Target, a universal stress protein from Lactobacillaceae: MYQHILVPLDGSSNANEALKAAIDLAKDWHASLLLLHVTDINQFGGYARGLAYTEVIASMRENATELMTRAKELATAAGVTVTTANLEGAPKQQITDVANDAENGIDLIVIGKSGTNAFSRLVVGSTTTYVVQHAHPNVFVINDIAED

Starting design, a 66-residue minibinder: MKKLSKKFVLELLNKFKGYDVFIANPEEGFIYKKYDKEKGKYSIVLSAKSKDAFEMFEEVAKELKQ

Co-folded model of the target and the binder:
């Protein structure tokens, strides 16, 4: 069916549901997972500097490492082949670039539906919307209706 | 690279029955199964970029009504 599944992670419950779904699919298909987190270092707008800025960036990197370690442990415990990537930059661009890079061989993206206050049920978060519109692999967006 | 197939779409929709599921391909469009709590049933929304994709999405929608 599919061989290489990209799973973007940001620590949200929606991303965790997508990870659980991707693990189930990878077990059934004997597919590998590439777990991807992108730290948005640009959210500070370029006005941060000095020692406090350095400490904030270090904390964000430590949080990203812990997130990805936990996600990798979950997939490994399920018997799924998994690799991880921690990148920095604009999430929507980095996710799309990884998905579209032929060397990665991604043939499916499993990504969470974010809650949005301005859109219909068809609308997902700005990152997910961008990925759906610009990624070359098939995109599977999932949200658990039983949670609400 | 891979086109959406009827088999793949149905497999996802059947495996994840308790979920809202959106499946998309940039060349074919999308199919979205959503649960409407007010009506107590799910509905299908689709948008196809080709005749082949439209026919496949419609076949999926017909099978889900059964």
């Amino acid at each position: 069916m599919y061989q290489h599944i990209l799973v973007p992670l940001d620590g949200s419950s929606n991303a965790n549901e997508a990870l659980k779904a991707a693990i189930d699919l990878a077990k059934d298909w004997h597919a590998s997972l590439l777990l991807l987190h992108v730290t948005d270092i640009n959210q500070f707008g370029g006005y941060a500097r000095g020692l406090a800025y350095t400490e904030v960036i270090a904390s964000m990197r430590e949080n990203a490492t812990e997130l990805m370690t936990r996600a990798k442990e979950l997939a490994t415990a399920a018997g799924v082949t998994v690799t991880t990537a921690n990148l920095e930059g604009a999430p929507k661009q980095q996710i799309t670039d990884v998905a579209n890079d032929a060397e990665n061989g991604i043939d499916l993206i499993v990504i969470g539906k974010s809650g949005t206050n301005a859109f219909s049920r068809l609308v997902v978060g700005s990152t997910t919307t961008y990925v759906v519109q610009h990624a070359h692999p098939n995109v599977f967006v999932i949200n658990d209706i039983a949670e609400d | 690279m891979k086109k959406l197939s009827k088999k793949f779409v149905l497999e996802l929709l059947n495996k994840f029955k308790g979920y809202d599921v959106f499946i998309a391909n940039p060349e074919e469009g999308f199919i979205y199964k959503k649960y409407d709590k007010e009506k107590g049933k799910y509905s299908i929304v689709l948008s196809a970029k080709s005749k082949d994709a439209f026919e496949m999405f419609e076949e999926v929608a017909k099978e889900l009504k059964q």

The site centres on the target strand from Asn138 to Asn143, which pairs with the binder's first strand. Beside it, the binder's first helix lies against a target helix bearing Ala21, Leu25, Asp28 and Trp29. Target loops border the site.

All structures and binding outcomes here come from computation, not experiment. Each mutant is built on, and compared with, the running best, initially the starting design. Residues belong to the binder unless marked as the target's.

## Mutant 1

What does p.Asp20Pro/p.Phe30Ile do in the first and second strands?

Prediction: The modelled interface deteriorates sharply, leaving no reliable pose. Asp20 made a backbone hydrogen bond with target Asn143 and touched target Ile145, while Phe30 rested on target Leu122. Proline lacks a backbone NH and may disrupt strand pairing, though either mutation could be responsible.

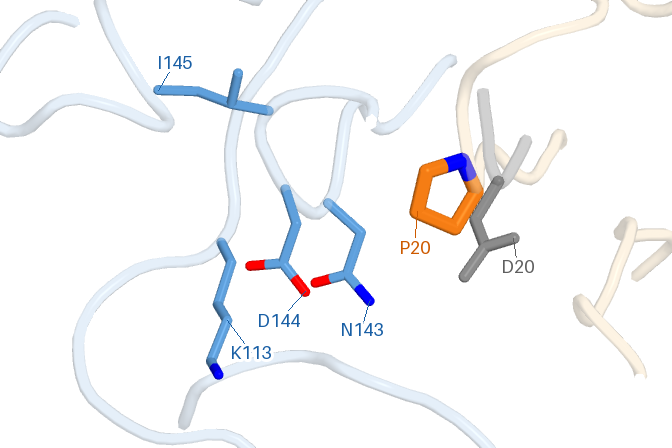
p.Asp20Pro near target Asn143 and Ile145, with the old side chain gray, the new one orange and target residues blue. Throughout, dashed lines are the polar contacts of just the one model drawn; the text follows the consensus of the predictions, so the two can differ.

## Mutant 2

How does p.Lys3Pro/p.Asn25His, in the opening loop and first strand, fare?

Prediction: Much lower affinity is expected, and no pose is convincing. Lys3 only grazed the target, whereas Asn25 hydrogen-bonded to target Asn138. Histidine may not reproduce that bond, or proline may constrain the loop unfavorably.

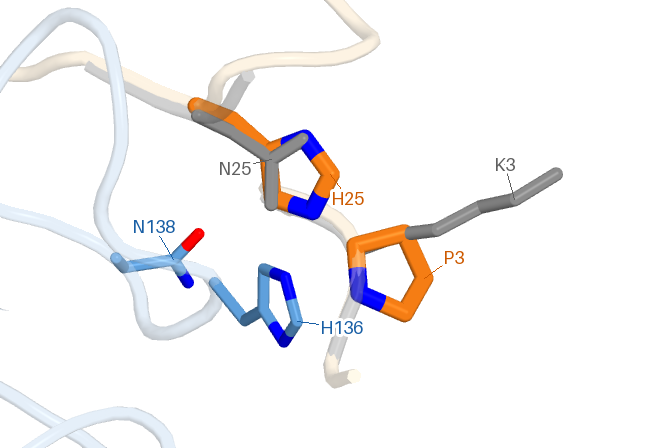
p.Lys3Pro/p.Asn25His with target His136 and Asn138.

## Mutant 3

What follows from p.Lys15Arg/p.Phe16Tyr, where the first helix ends?

Prediction: Predicted affinity is higher, and this mutant becomes the running best. Arg15 keeps lysine's salt bridge to target Asp28 and contact with target Leu25, but leaves target Asp24. Tyr16 gives up target Leu25, still lies against target Ala21, Phe140 and Ile142, and adds a hydrogen bond to the backbone of target Ala21.

Elsewhere, Tyr19 gains a hydrogen bond to target Glu17, and Glu11 loses target Trp29. A hydroxyl that adds a bond while its ring stays packed plausibly helps, but neither mutation is isolated.

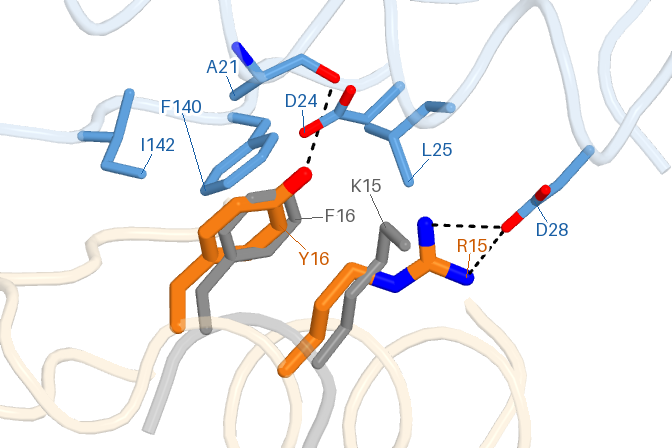
p.Lys15Arg/p.Phe16Tyr with target Ala21, Leu25, Asp28, Phe140 and Ile142.

## Mutant 4

What happens with p.Lys2Glu/p.Tyr19Lys, in two separate loops?

Prediction: Predicted affinity is far lower. Glu2 keeps a backbone bond to target Asn138 but loses lysine's salt bridge to target Asp107 and contacts with target Met1 and Tyr2. Lys19 forms a salt bridge with target Glu17 and still touches target Ile142, but abandons target Asn143 and Asp144. One new charge pair apparently cannot offset these losses.

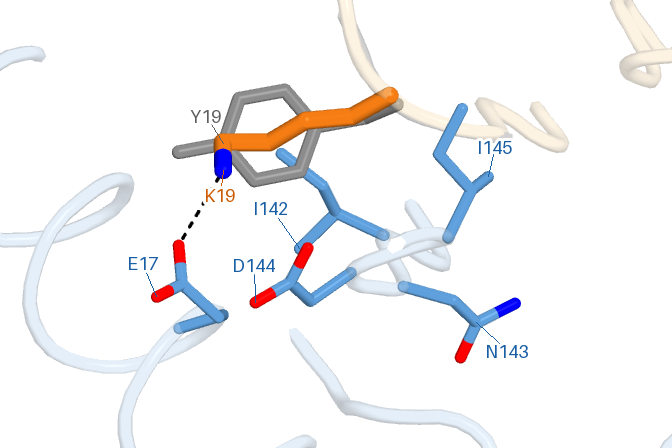
p.Tyr19Lys with target Glu17, Ile142, Asn143 and Asp144.

## Mutant 5

Where does p.Lys2Thr/p.Ala24Phe, in the opening loop and first strand, lead?

Prediction: The modelled interface deteriorates severely, with no dependable placement. Threonine cannot replace Lys2's salt bridge to target Asp107. Ala24 paired its backbone with target Val139, and a bulky ring may crowd that close approach.

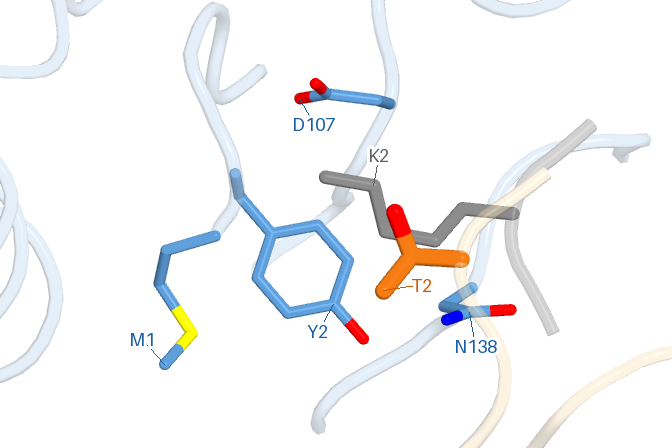
p.Lys2Thr with target Met1, Tyr2, Asp107 and Asn138.

## Mutant 6

How does p.Asp20Met/p.Tyr35Leu affect the first two strands?

Prediction: Affinity is predicted to be lower. Met20 preserves the backbone bond to target Asn143 and now leans on that residue instead of target Ile145. Leu35 touches target Ile145, as tyrosine did. These small shifts do not clearly explain the decline.

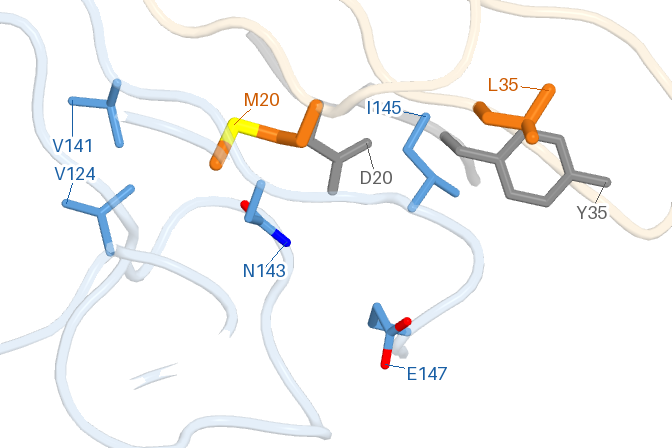
p.Asp20Met/p.Tyr35Leu with target Asn143 and Ile145.

## Mutant 7

What comes of p.Leu12Gly/p.Ile23Ala, in the first helix and first strand?

Prediction: Expected affinity is much lower, and the binder's position is uncertain. Leu12 sat against target Leu25 and Phe140, while Ile23 brushed target Val139 and Phe140. Trimming both probably leaves a hydrophobic gap, and glycine may also weaken the helix.

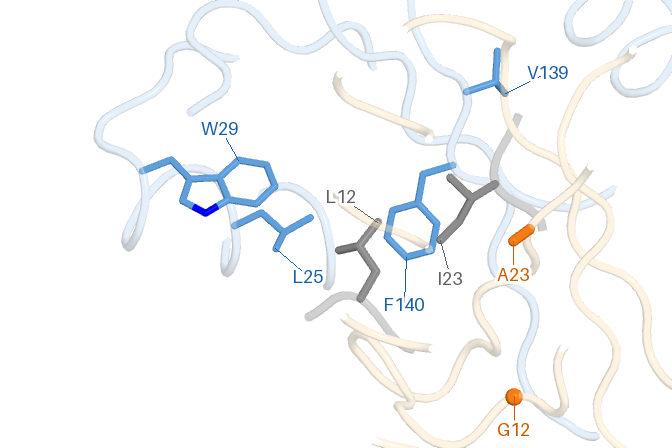
p.Leu12Gly/p.Ile23Ala, overlaid on the earlier design's pose, with target Leu25, Val139 and Phe140.

## Mutant 8

What is the effect of the loop mutations p.Lys2Ala/p.Tyr19Gln?

Prediction: The modelled interface deteriorates greatly. Ala2 loses lysine's salt bridge and hydrogen bonds. Gln19 touches target Ile142 and Ile145 and bonds to the backbone of target Asn143, but loses target Glu17 and Asp144. Elsewhere, Glu11 and Phe30 regain target contacts, and Tyr35 loses one. As in mutant 4, Lys2 and Tyr19 go together, so either could matter more.

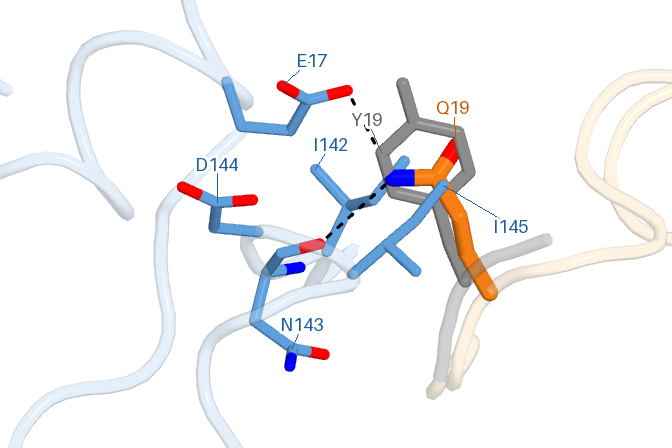
p.Tyr19Gln with target Glu17, Ile142, Asn143 and Ile145.

## Mutant 9

How does the first helix and its following loop respond to p.Leu12Phe/p.Tyr16His?

Prediction: Predicted affinity is far lower, without a trustworthy pose. Phenylalanine may fit poorly where Leu12 met target Leu25 and Phe140. Histidine, shorter and more polar than tyrosine, may neither reach the backbone of target Ala21 nor suit target Phe140 and Ile142.

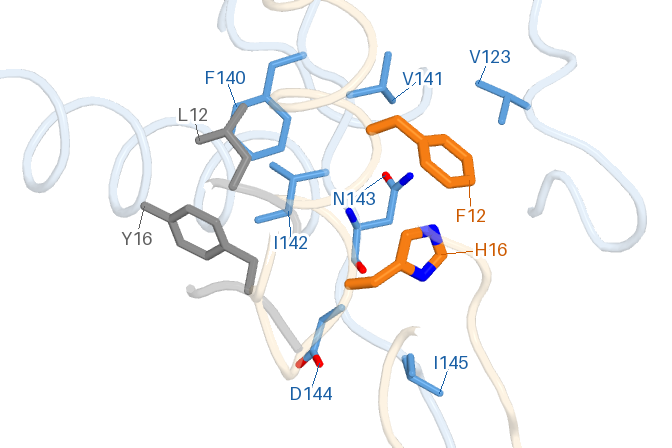
p.Leu12Phe/p.Tyr16His, overlaid on the earlier design's pose, with target Phe140 and Ile142.

## Mutant 10

What about p.Leu12Phe/p.Phe22Tyr, in the first helix and first strand?

Prediction: Again the modelled interface deteriorates sharply, and no clear pose emerges. Phe22 lay among target Val123, Val132 and Val141, nonpolar surroundings for a hydroxyl. Sharing Phe12 with mutant 9 casts suspicion on that mutation without isolating it.

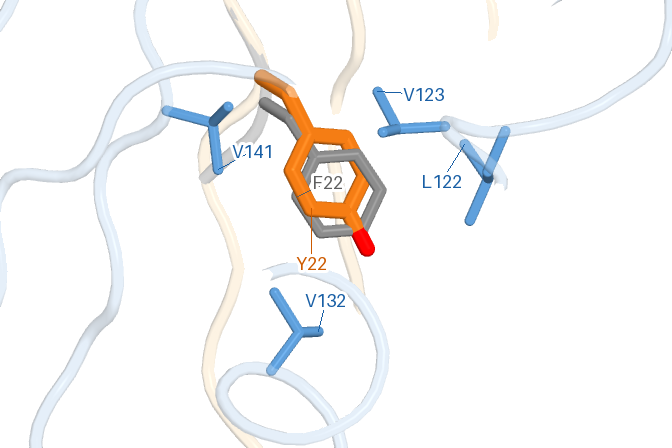
p.Phe22Tyr with target Leu122, Val123, Val132 and Val141.

## Mutant 11

What does p.Leu12Lys/p.Pro26Phe do in the first helix and the loop after the first strand?

Prediction: Computed affinity is much lower, and the pose is unreliable. Lysine brings charge to the hydrophobic spot by target Leu25 and Phe140, a likely penalty. Pro26 touched target His136, but the effect of a ring there cannot be separated out.

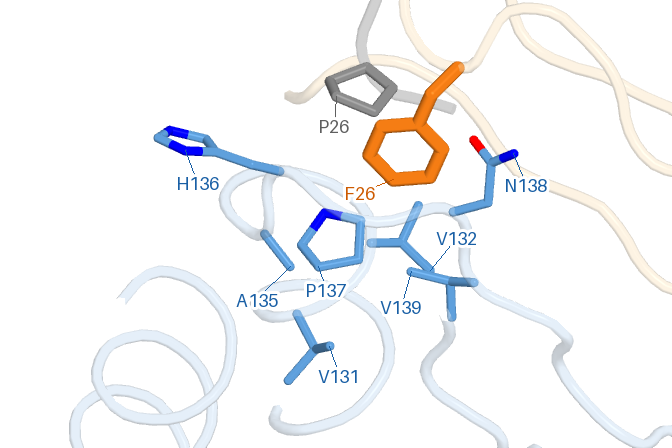
p.Pro26Phe with target Ala135, His136 and Pro137.

## Mutant 12

How does p.Leu4Lys/p.Glu11Gln, in the opening loop and first helix, turn out?

Prediction: A large deterioration of the modelled interface leaves no credible pose. Leu4 rested on target Asn138, and Glu11 only skimmed target Trp29. Such sparse contacts hardly explain the result, though leucine might also support the binder's fold.

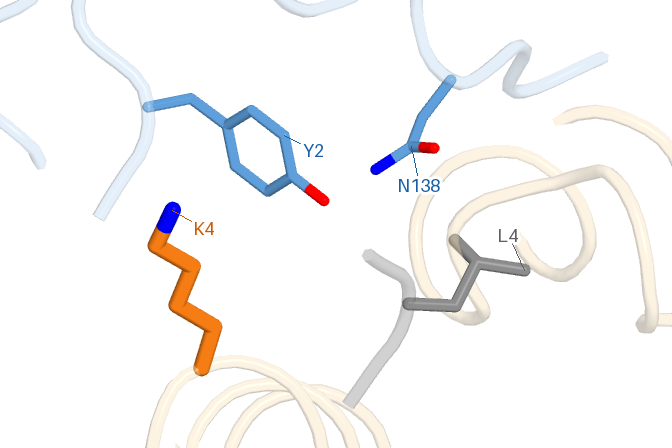
p.Leu4Lys, overlaid on the earlier design's pose, with target Tyr2 and Asn138.

## Mutant 13

What happens when p.Tyr16Phe/p.Tyr42Ile restores a starting loop residue and alters the third strand?

Prediction: Predicted affinity is lower. Phe16 regains target Leu25 but cannot hydrogen-bond to target Ala21. Ile42 loses tyrosine's contact with target Ile145, as does the unchanged Tyr35, while Glu11, Phe30 and Tyr32 gain contacts. This fits a useful hydroxyl at position 16, although position 42 could also account for the decline.

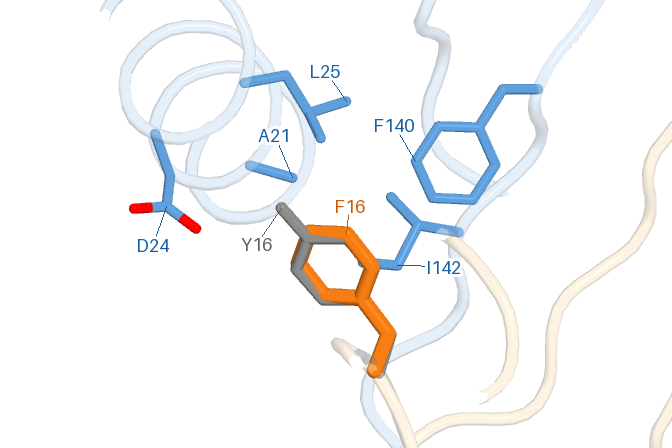
p.Tyr16Phe with target Ala21, Leu25, Phe140 and Ile142.

## Mutant 14

What follows from p.Pro26Lys/p.Phe30Tyr, in the second strand and the loop before it?

Prediction: The modelled interface improves greatly, making this the running best. Where proline touched only target His136, Lys26 extends across target His134, Ala135 and His136. Position 30 has no steady target contact before or after, and Glu11 recovers its hydrogen bond to target Trp29. Lysine's longer reach is a plausible cause, but Tyr30 may contribute indirectly.

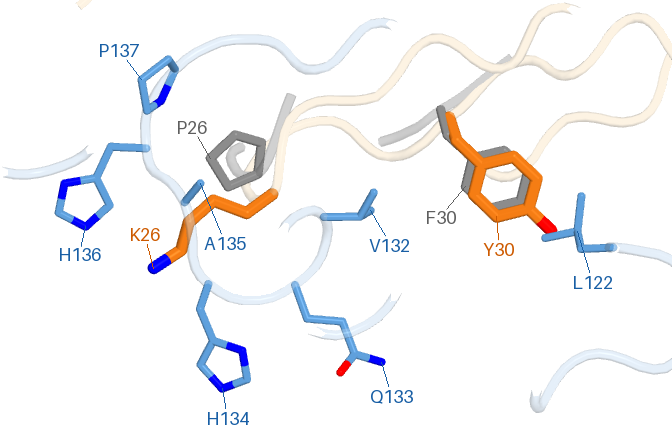
p.Pro26Lys/p.Phe30Tyr with target Leu122, His134, Ala135 and His136.

## Mutant 15

How does p.Asp20His/p.Tyr32Glu play out in the first two strands?

Prediction: Predicted affinity is about the same, so the running best stands. His20 keeps the backbone bond to target Asn143 but leaves target Ile145. Glu32 gives up tyrosine's contact with target Leu122, and Glu11 loses its bond to target Trp29. These contacts seem dispensable.

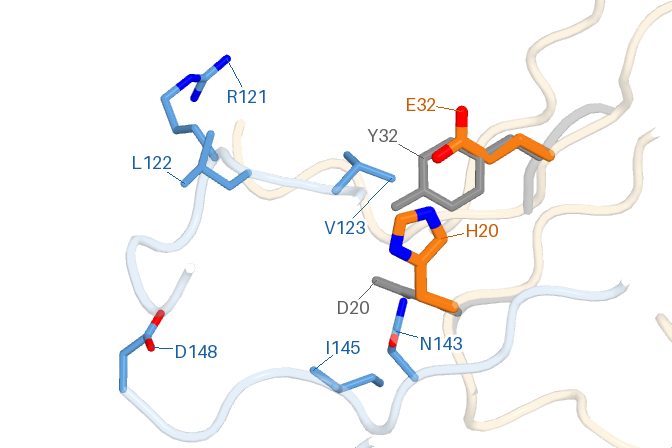
p.Asp20His/p.Tyr32Glu with target Leu122, Asn143 and Ile145.

## Mutant 16

What does p.Phe22Ile/p.Leu64Val do in the first strand and second helix?

Prediction: The modelled interface is essentially as good as before. Ile22 loses target Val132 but retains both packing and backbone bonding with target Val141, suggesting that a branched hydrophobic residue suffices. Position 64 makes no steady target contact either way, and Arg15 adds a bond to the backbone of target Asp24.

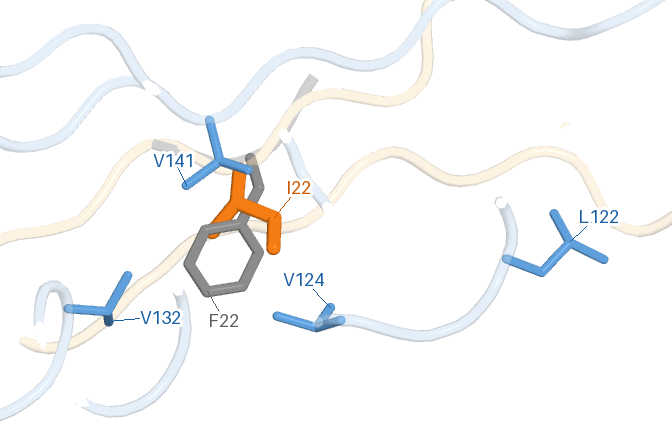
p.Phe22Ile with target Val132 and Val141.

## Mutant 17

What comes of p.Tyr32Glu/p.Tyr35Phe, both in the second strand?

Prediction: Expected affinity holds steady. Glu32 again forfeits target Leu122, while Phe35 meets target Ile145 as tyrosine did. The hydroxyl at position 35 appears unnecessary against this nonpolar partner.

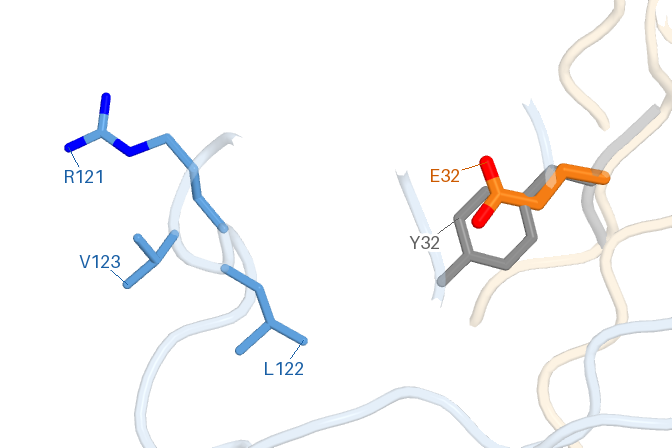
p.Tyr32Glu with target Arg121, Leu122 and Val123.

## Mutant 18

How does p.Phe8Glu/p.Gly18Ser, in the first helix and following loop, fare?

Prediction: The modelled interface deteriorates. Glu8 touches target Met1 and Tyr2, hydrogen-bonding to the latter, but loses phenylalanine's packing on target Trp29 and Leu108. Ser18, like glycine, only grazes target Ile145. Elsewhere, Glu11 and Arg15 gain contacts while Asp20 and Lys26 lose some. Replacing a ring with a charge on this hydrophobic patch is the likelier cause.

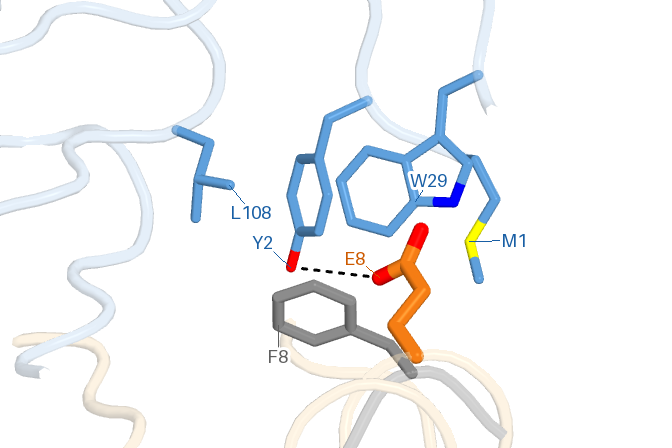
p.Phe8Glu with target Met1, Tyr2, Trp29 and Leu108.

## Mutant 19

What is the effect of p.Asp20Thr/p.Phe22Val within the first strand?

Prediction: There is no real change in predicted affinity. Both backbone bonds persist, and Val22 still touches target Val141, though these positions lose target Ile145 and Val132. Val21 gains target Ile142 and Ile23 gains target Phe140, while Tyr19 loses target Asn143 and Asp144. Threonine and valine suit strands, which may preserve the pairing.

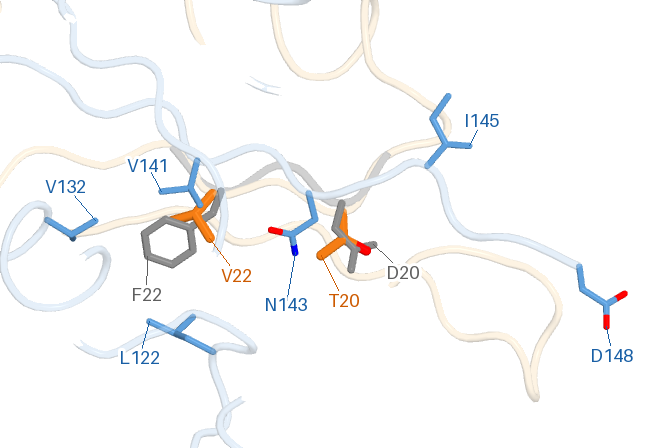
p.Asp20Thr/p.Phe22Val with target Val132, Val141, Asn143 and Ile145.

## What the predictions favor

The overall best is mutant 14, which carries p.Lys15Arg/p.Phe16Tyr/p.Pro26Lys/p.Phe30Tyr. Its modelled interface is confidently placed and much improved over the start.

Final design: MKKLSKKFVLELLNRYKGYDVFIANKEEGYIYKKYDKEKGKYSIVLSAKSKDAFEMFEEVAKELKQ

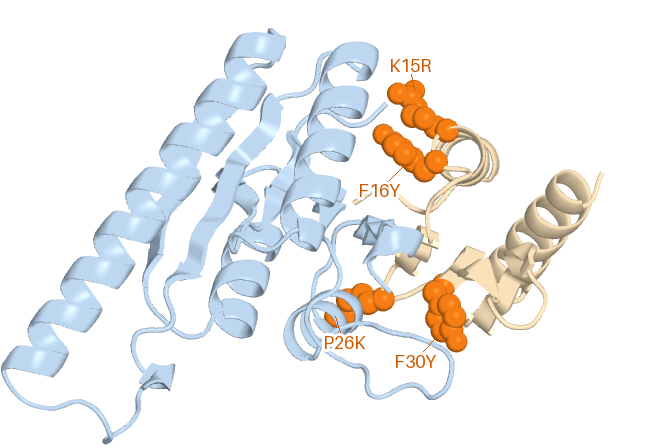
The final complex, with the target pale blue, the binder pale orange and side chains that differ from the start as orange spheres.

The predictions favor a strand whose positions 20, 22 and 24 pair with the backbone of target Asn143, Val141 and Val139. Position 20 accepts aspartate, histidine or threonine, and position 22 phenylalanine, isoleucine or valine. Alongside, they favor hydrophobic packing by Phe8 on target Trp29 and Leu108, and by Leu12 on target Leu25 and Phe140. Tyr16 combines packing with a hydrogen bond to target Ala21.

Around this core, they favor positive charges at positions 2 and 15, facing target Asp107 and Asp28, with Tyr19 by target Ile142. Lys26 along target His134 to His136 is favored in company with Tyr30. Position 32 tolerates glutamate, and position 35 either tyrosine or phenylalanine.

Because mutations came in pairs, individual causes remain inferences. The predictions argue against proline in the pairing strand, bulk at position 24, charge at position 8, replacing Leu12, and removing Lys2's positive charge.